Mutating a minibinder against the UPF0250 protein CUN60_10795

The target is the UPF0250 protein CUN60_10795 from Pseudomonadota.

Target sequence: MSENSKMEELLQFPCSFAIKIMGFNHPELIAEVSAIIIKHTEGFNHEKDLQYKLSRAGNYLSITANINATSKAQLDSIYLALNSHPLVKITL

Starting binder sequence: DEEEDIRELIEMLEEEIEEFERKIKPLEPKVRKKKKDGLTEKWRIALAIFERLRAIIQNGDDDSPEVIAEIQAEYREFKMEFNEFAKALSQ

In silico complex, binder last:
């Protein structure tokens, strides 16, 4: 069973969904991630819906973005855009 | 150093899993109080996947990108099963 097919069977939209992003500790990372998410969501507020912390050695940022997920297609679009960004290493 | 980069990323994944552990462990008493057969099974499934996540970190090669991919796959499965458990718990 593909991961996408299982997601459709288990998630009922709309729902609260936390996307985790780990990327290079770069001055533009948070702004770039926020811009991607804002493009695909309604009502995302990066001051309230985005948290981040540094890795222990400080080379990476771990970002948690809490969104209102409205469809599988929306989530797929967000993950595709995040995974395509050169500063992003891991999405969960 | 590429090995240090992978090790740092695995450390970050470990911290995320530990944070989740702190969120899920307090739910066990609520599962017992509800005494719903379907709820107990959903809890057991979610917990089993979470324990596989911990095992991957404890037994994996911290210098290996394959460990990161394995964690990603298990984390996504856990997230889906945990959402079903959380819905059942709240009903």

All structures and binding outcomes described here are computed rather than measured.

The first design, M12G+E16Y, is predicted to weaken binding greatly. In the starting binder's first helix, Met12 lies against target Met22, Ser55 and the strand from Tyr60 to Ser62, while Glu16 forms salt bridges with target Lys20 and Lys53. The mutant has no reliable placement. Glycine probably leaves a hollow and loosens the helix, and tyrosine gives up the charge pairing, but their shares cannot be separated. The starting binder remains the parent sequence.

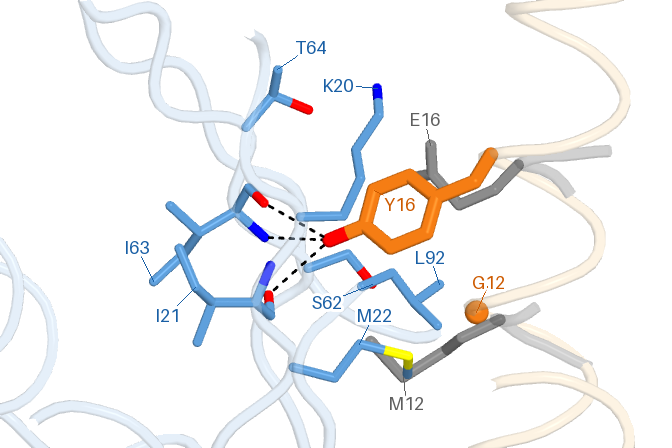
M12G and E16Y near target Lys20, Met22 and Ser62, with old side chains gray, new ones orange and target residues blue. Dashes in these pictures mark polar contacts in a single prediction; only those that persist from model to model count as bonds in the text.

With L9N+E15K, predicted affinity falls sharply, and the bound arrangement is uncertain. Binder Leu9 had rested against target Tyr60, Lys89 and Ile90, a largely nonpolar surface that likely suits asparagine poorly. Binder Glu15 only grazed target Lys53, but a lysine in its place could repel that residue.

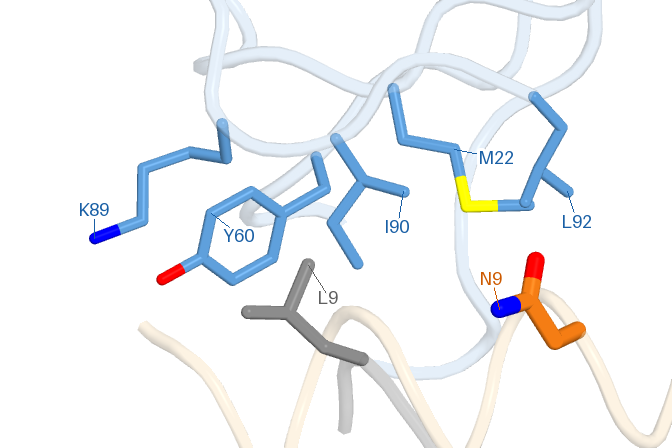
L9N, superposed on the parent's pose, near target Met22, Tyr60, Lys89 and Ile90.

E8I+L13V is also predicted to weaken binding severely, leaving no dependable model of the complex. In the parent sequence, Glu8 hydrogen-bonds to target Ser55 and Asn59, including the Asn59 backbone, which an isoleucine side chain cannot do. Binder Leu13 touches target Met22, Ile90 and Leu92, and valine is both shorter and less comfortable in a helix. Either loss could matter.

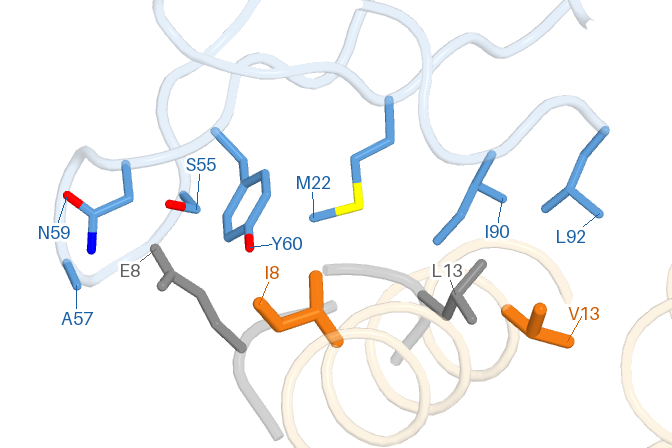
E8I and L13V with target Ser55, Asn59, Met22, Ile90 and Leu92.

I68L+Y75F, in the third helix, leaves predicted affinity about the same. Phe75 keeps the tyrosine's contact with target Leu92, suggesting that the hydroxyl adds little in this setting. Leu68 makes less contact with target Ile90 than isoleucine did, while binder Lys79 gains packing against target Leu92. Neither mutation is kept.

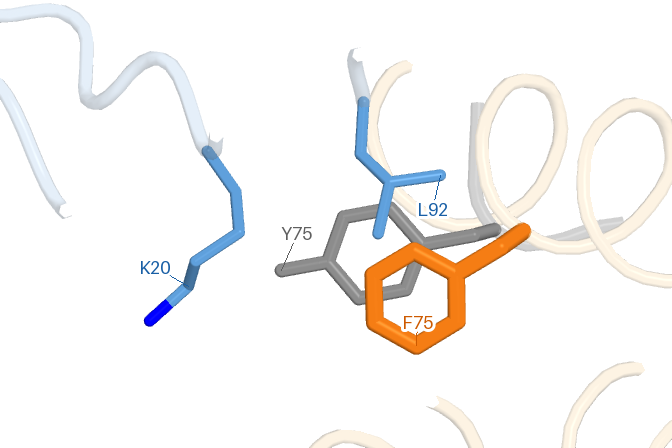
Y75F beside target Lys20 and Leu92.

M12L+E16D is predicted to strengthen binding. Leu12 retains contact with target Met22, Ser55 and Ser62, exchanging Tyr60 and Leu61 for Lys53. Asp16 loses the glutamate's packing and its hydrogen bond to target Ser62, yet keeps the salt bridges to Lys20 and Lys53, and binder Glu15 now pairs with Lys53 too. Unlike M12G+E16Y, this pair preserves a nonpolar side chain beside an acid, which may be the essential pattern here. This design becomes the parent sequence.

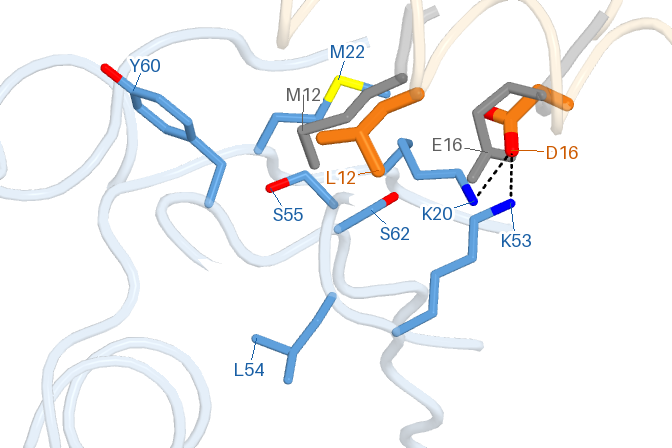
M12L and E16D among target Lys20, Met22, Lys53, Ser55 and Ser62.

Predicted affinity falls steeply with E11R+K87E. Binder Glu11 had a salt bridge to target Arg56 and a hydrogen bond to its backbone; Arg11 instead brings a positive charge close to that arginine. Binder Lys87 had a hydrogen bond to the backbone of target Gln12, which Glu87 only brushes. Repulsion is a plausible cause, though both charge reversals may contribute.

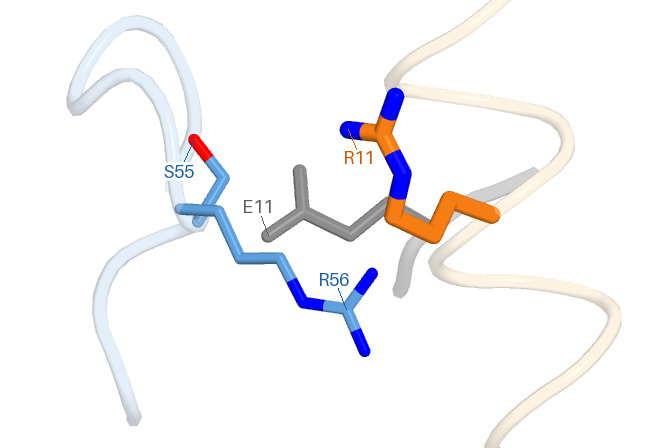
E11R next to target Ser55 and Arg56.

E11R+A73R+R76K is predicted to weaken binding. This time Arg11 has no stable partner, so the pairing with target Arg56 is again missing. Lys76 gives up the arginine's hydrogen bonds to target Thr91 and its packing against Leu92, and both Lys76 and Arg73 make only glancing contact with target Glu3. That apparently does not repay the losses, and the parent sequence stands.

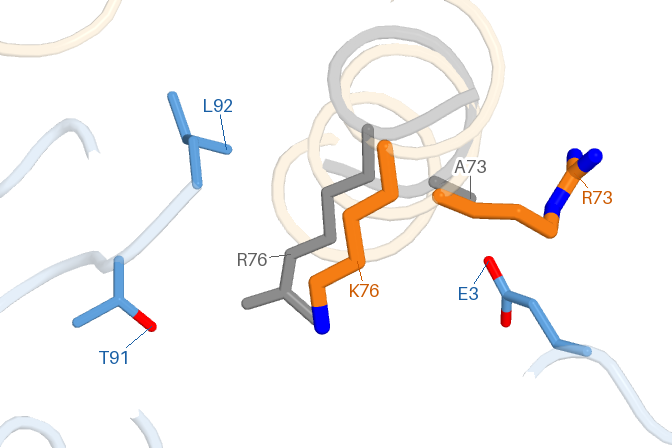
R76K and A73R with target Glu3, Thr91 and Leu92.

With A46L+E81Q, predicted affinity rises. The contacts do not explain why: binder position 46, in the second helix, has no lasting target contact before or after, and Gln81 lies against target Leu10 just as Glu81 did. Better packing within the binder or the removal of a negative charge might help. Both mutations join the parent sequence.

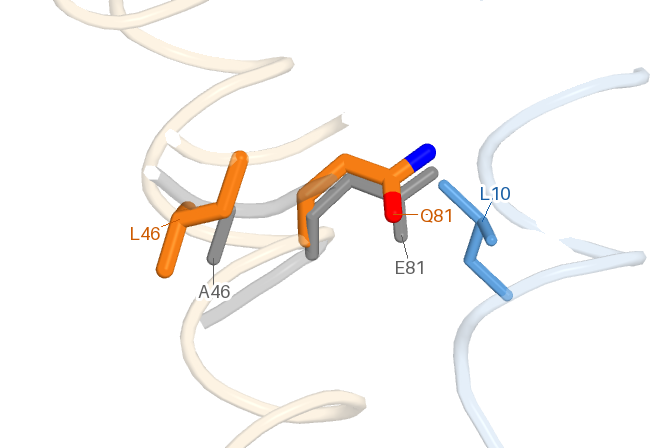
E81Q and A46L, shown with target Leu10.

L12F+L13M+A73Q makes essentially no difference to predicted affinity. Phe12 keeps the leucine's partners and spreads onto target Leu54, Tyr60 and Leu61, while Met13 reaches target Leu92 as well as Met22. Gln73 has no persistent contact. Elsewhere, binder Asn83 gains a hydrogen bond to the target backbone and binder Glu8 loses one. There seems to be room for larger nonpolar side chains, without clear benefit, and the mutations are not kept.

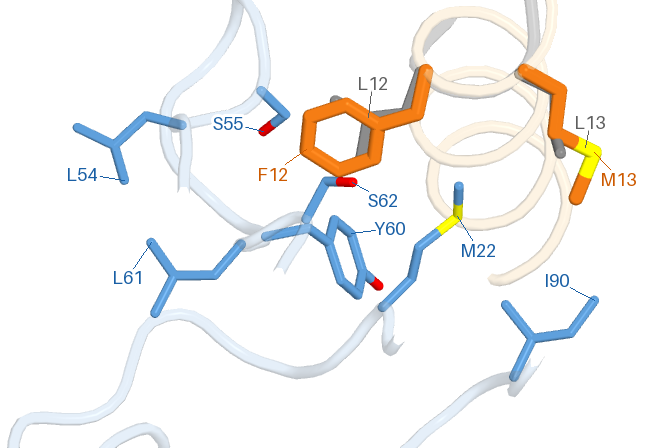
L12F and L13M near target Met22, Leu54, Tyr60, Leu61 and Ile90.

D5F+Y75L is predicted to weaken binding substantially, and the mutant cannot be positioned with confidence. In the parent sequence, Asp5 hydrogen-bonds to target Tyr60, and Tyr75 lies against target Lys20 and Leu92. Phenylalanine cannot supply that hydrogen bond, and leucine may not cover the same surface as the ring.

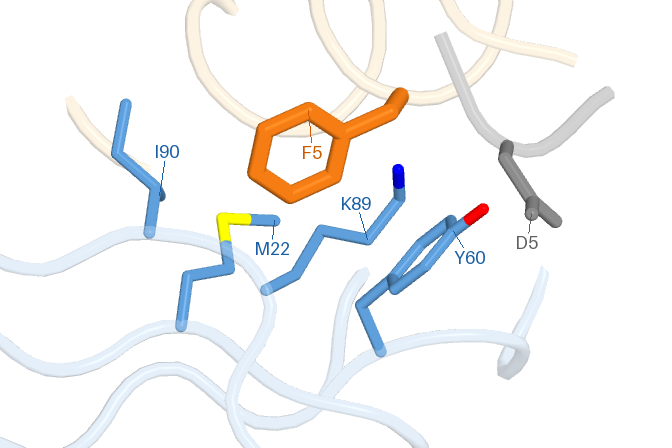
D5F near target Met22, Tyr60, Lys89 and Ile90.

For E8L+L9T+L13V, predicted affinity falls, and the binder shifts on the target. Leu8 abandons the glutamate's hydrogen bonds to target Ser55 and Asn59 and settles against Met22, Tyr60, Lys89 and Ile90, roughly where binder Leu9 had been. Thr9 moves to target Leu92, which Val13 scarcely reaches after leaving Met22. This suggests that a polar residue at 8 followed by nonpolar ones at 9 and 13 helps set the helix's register.

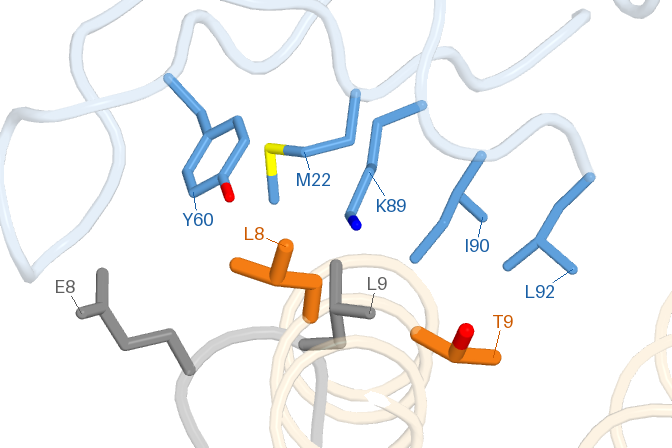
E8L and L9T, with the old binder superposed on the new pose, near target Met22, Tyr60, Ile90 and Leu92.

Y75F+Q81S brings a large fall in predicted affinity. Phe75 still meets target Leu92 but loses Lys20, Ser81 lacks the glutamine's contact with target Leu10, and binder Arg76 comes away from Leu92. Y75F was tolerated earlier, which casts suspicion on the short serine. However, that was in another background, where Tyr75 had no steady Lys20 contact to lose.

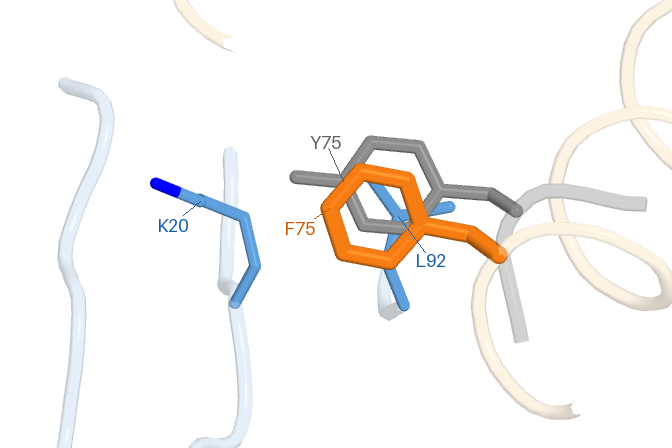
Y75F with target Lys20 and Leu92.

L12Q+E84Q is predicted to weaken binding markedly, with no trustworthy complex to inspect. Leu12 of the parent sequence sits on the target's sheet against Met22, Lys53, Ser55 and Ser62, where burying a polar amide is probably costly. Binder Glu84 had touched target Leu10, and neutralizing it may also contribute.

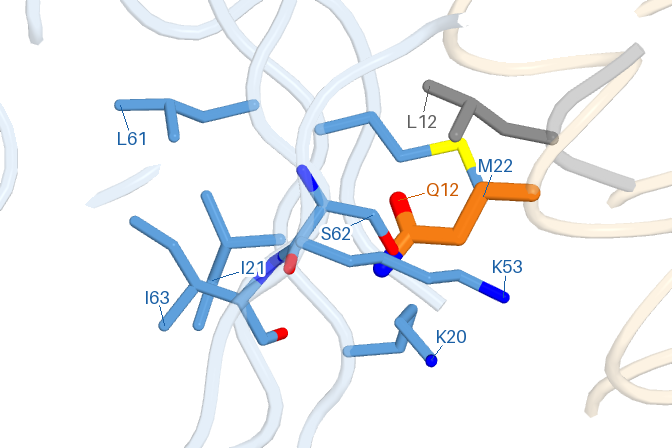
L12Q, overlaid on the parent's pose, near target Lys20, Met22, Lys53 and Ser62.

Predicted affinity again falls heavily with D5S+L12Q+Y75F, and the binder's placement is unresolved. Sharing L12Q with the preceding design, it supports the idea that position 12 needs a nonpolar side chain. Still, Ser5 might disturb the contact with target Tyr60, and Phe75 the contact with target Lys20.

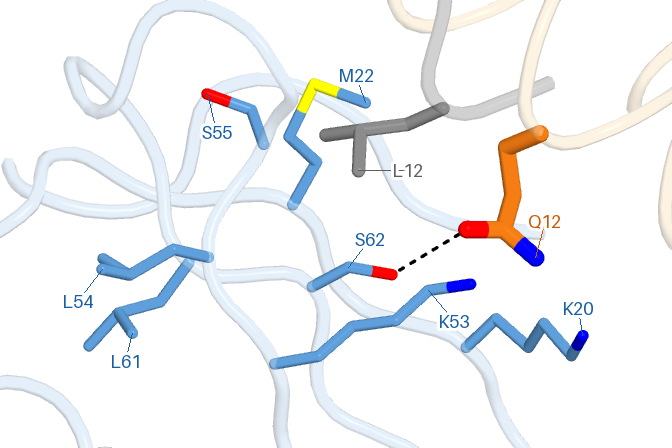
L12Q among target Met22, Lys53, Ser55 and Ser62.

L13P+E15D+A73G is predicted to weaken binding greatly and yields no convincing bound structure. Binder Leu13 had contacted target Met22, Glu15 had paired with target Lys53, and Ala73 only skimmed target Glu3. The damage may lie in the fold, since proline interrupts helical hydrogen bonding and glycine adds flexibility. The parent sequence is unchanged.

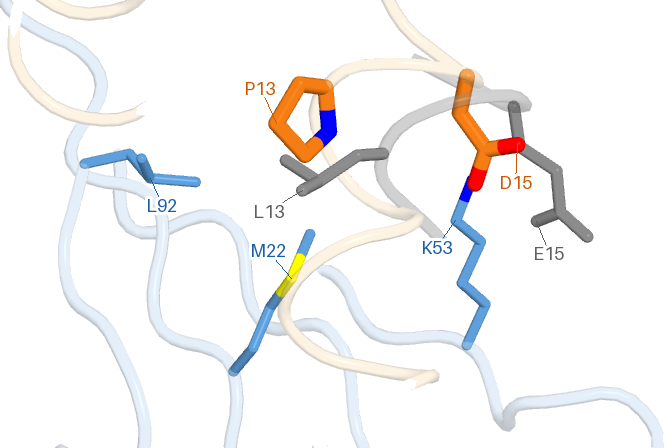
L13P and E15D, superposed on the parent's pose, with target Met22, Lys53 and Leu92.

D5Q+I68L+N83H is predicted to strengthen binding. Gln5 preserves the hydrogen bond to target Tyr60 and also reaches Lys89. Leu68 rests against target Ile90, which Ile68 only grazed in this parent, and His83 turns the asparagine's marginal contacts into packing against target Met7 and Leu11. Some hydrogen bonding to target Thr91 is lost. Broader packing may explain the gain, but no single mutation can be credited, and I68L loosened the Ile90 contact in an earlier background. All three are kept.

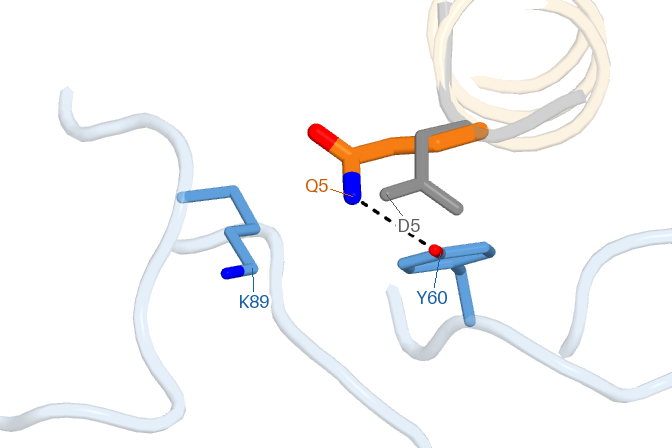
D5Q beside target Tyr60 and Lys89.

The best design overall is therefore D5Q+M12L+E16D+A46L+I68L+E81Q+N83H. Its interface is modelled with confidence, and its predicted affinity is far above that of the starting binder.

Final binder sequence: DEEEQIRELIELLEEDIEEFERKIKPLEPKVRKKKKDGLTEKWRILLAIFERLRAIIQNGDDDSPEVLAEIQAEYREFKMQFHEFAKALSQ

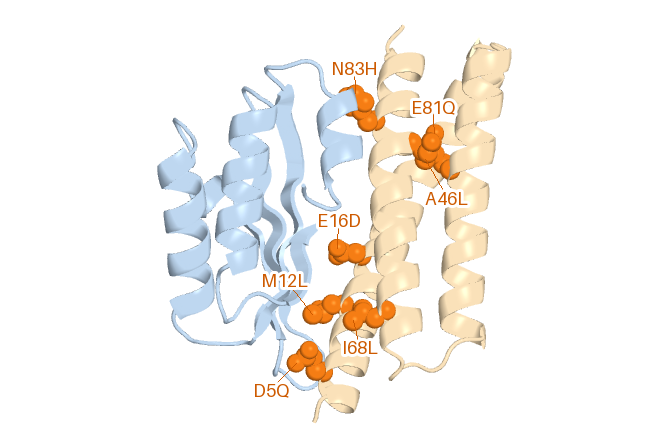
The whole final complex, with the target pale blue, the binder pale orange and side chains that differ from the start as orange spheres.

The predictions favor a first helix with a nonpolar center and polar edges. Binder positions 9, 12 and 13 cover target Met22 and its neighbors; leucine suits all three, and Phe12 with Met13 is tolerated. Around them, acids answer the target's positive charges: Glu11 for Arg56, Glu15 for Lys53, and Asp16 for Lys20 and Lys53. Binder Glu8 supplies hydrogen bonds to target Ser55 and Asn59, as Gln5 does to target Tyr60.

In the third helix, the favored binder sets Leu68, Gln72 and an aromatic ring at 75 against target Ile90 and Leu92, while the long basic side chains of Arg76 and Lys79 hydrogen-bond to the target backbone. Binder Met80 and His83 cover the region of target Met7, Leu10 and Leu11, and glutamine appears preferable to serine at binder position 81.

Since the mutations came in groups, the cautions are inferences. The predictions argue against glycine or polar residues in the nonpolar center, a hydrophobic residue at 8, loss or reversal of the acids facing the target's lysines and arginine, and proline within the first helix.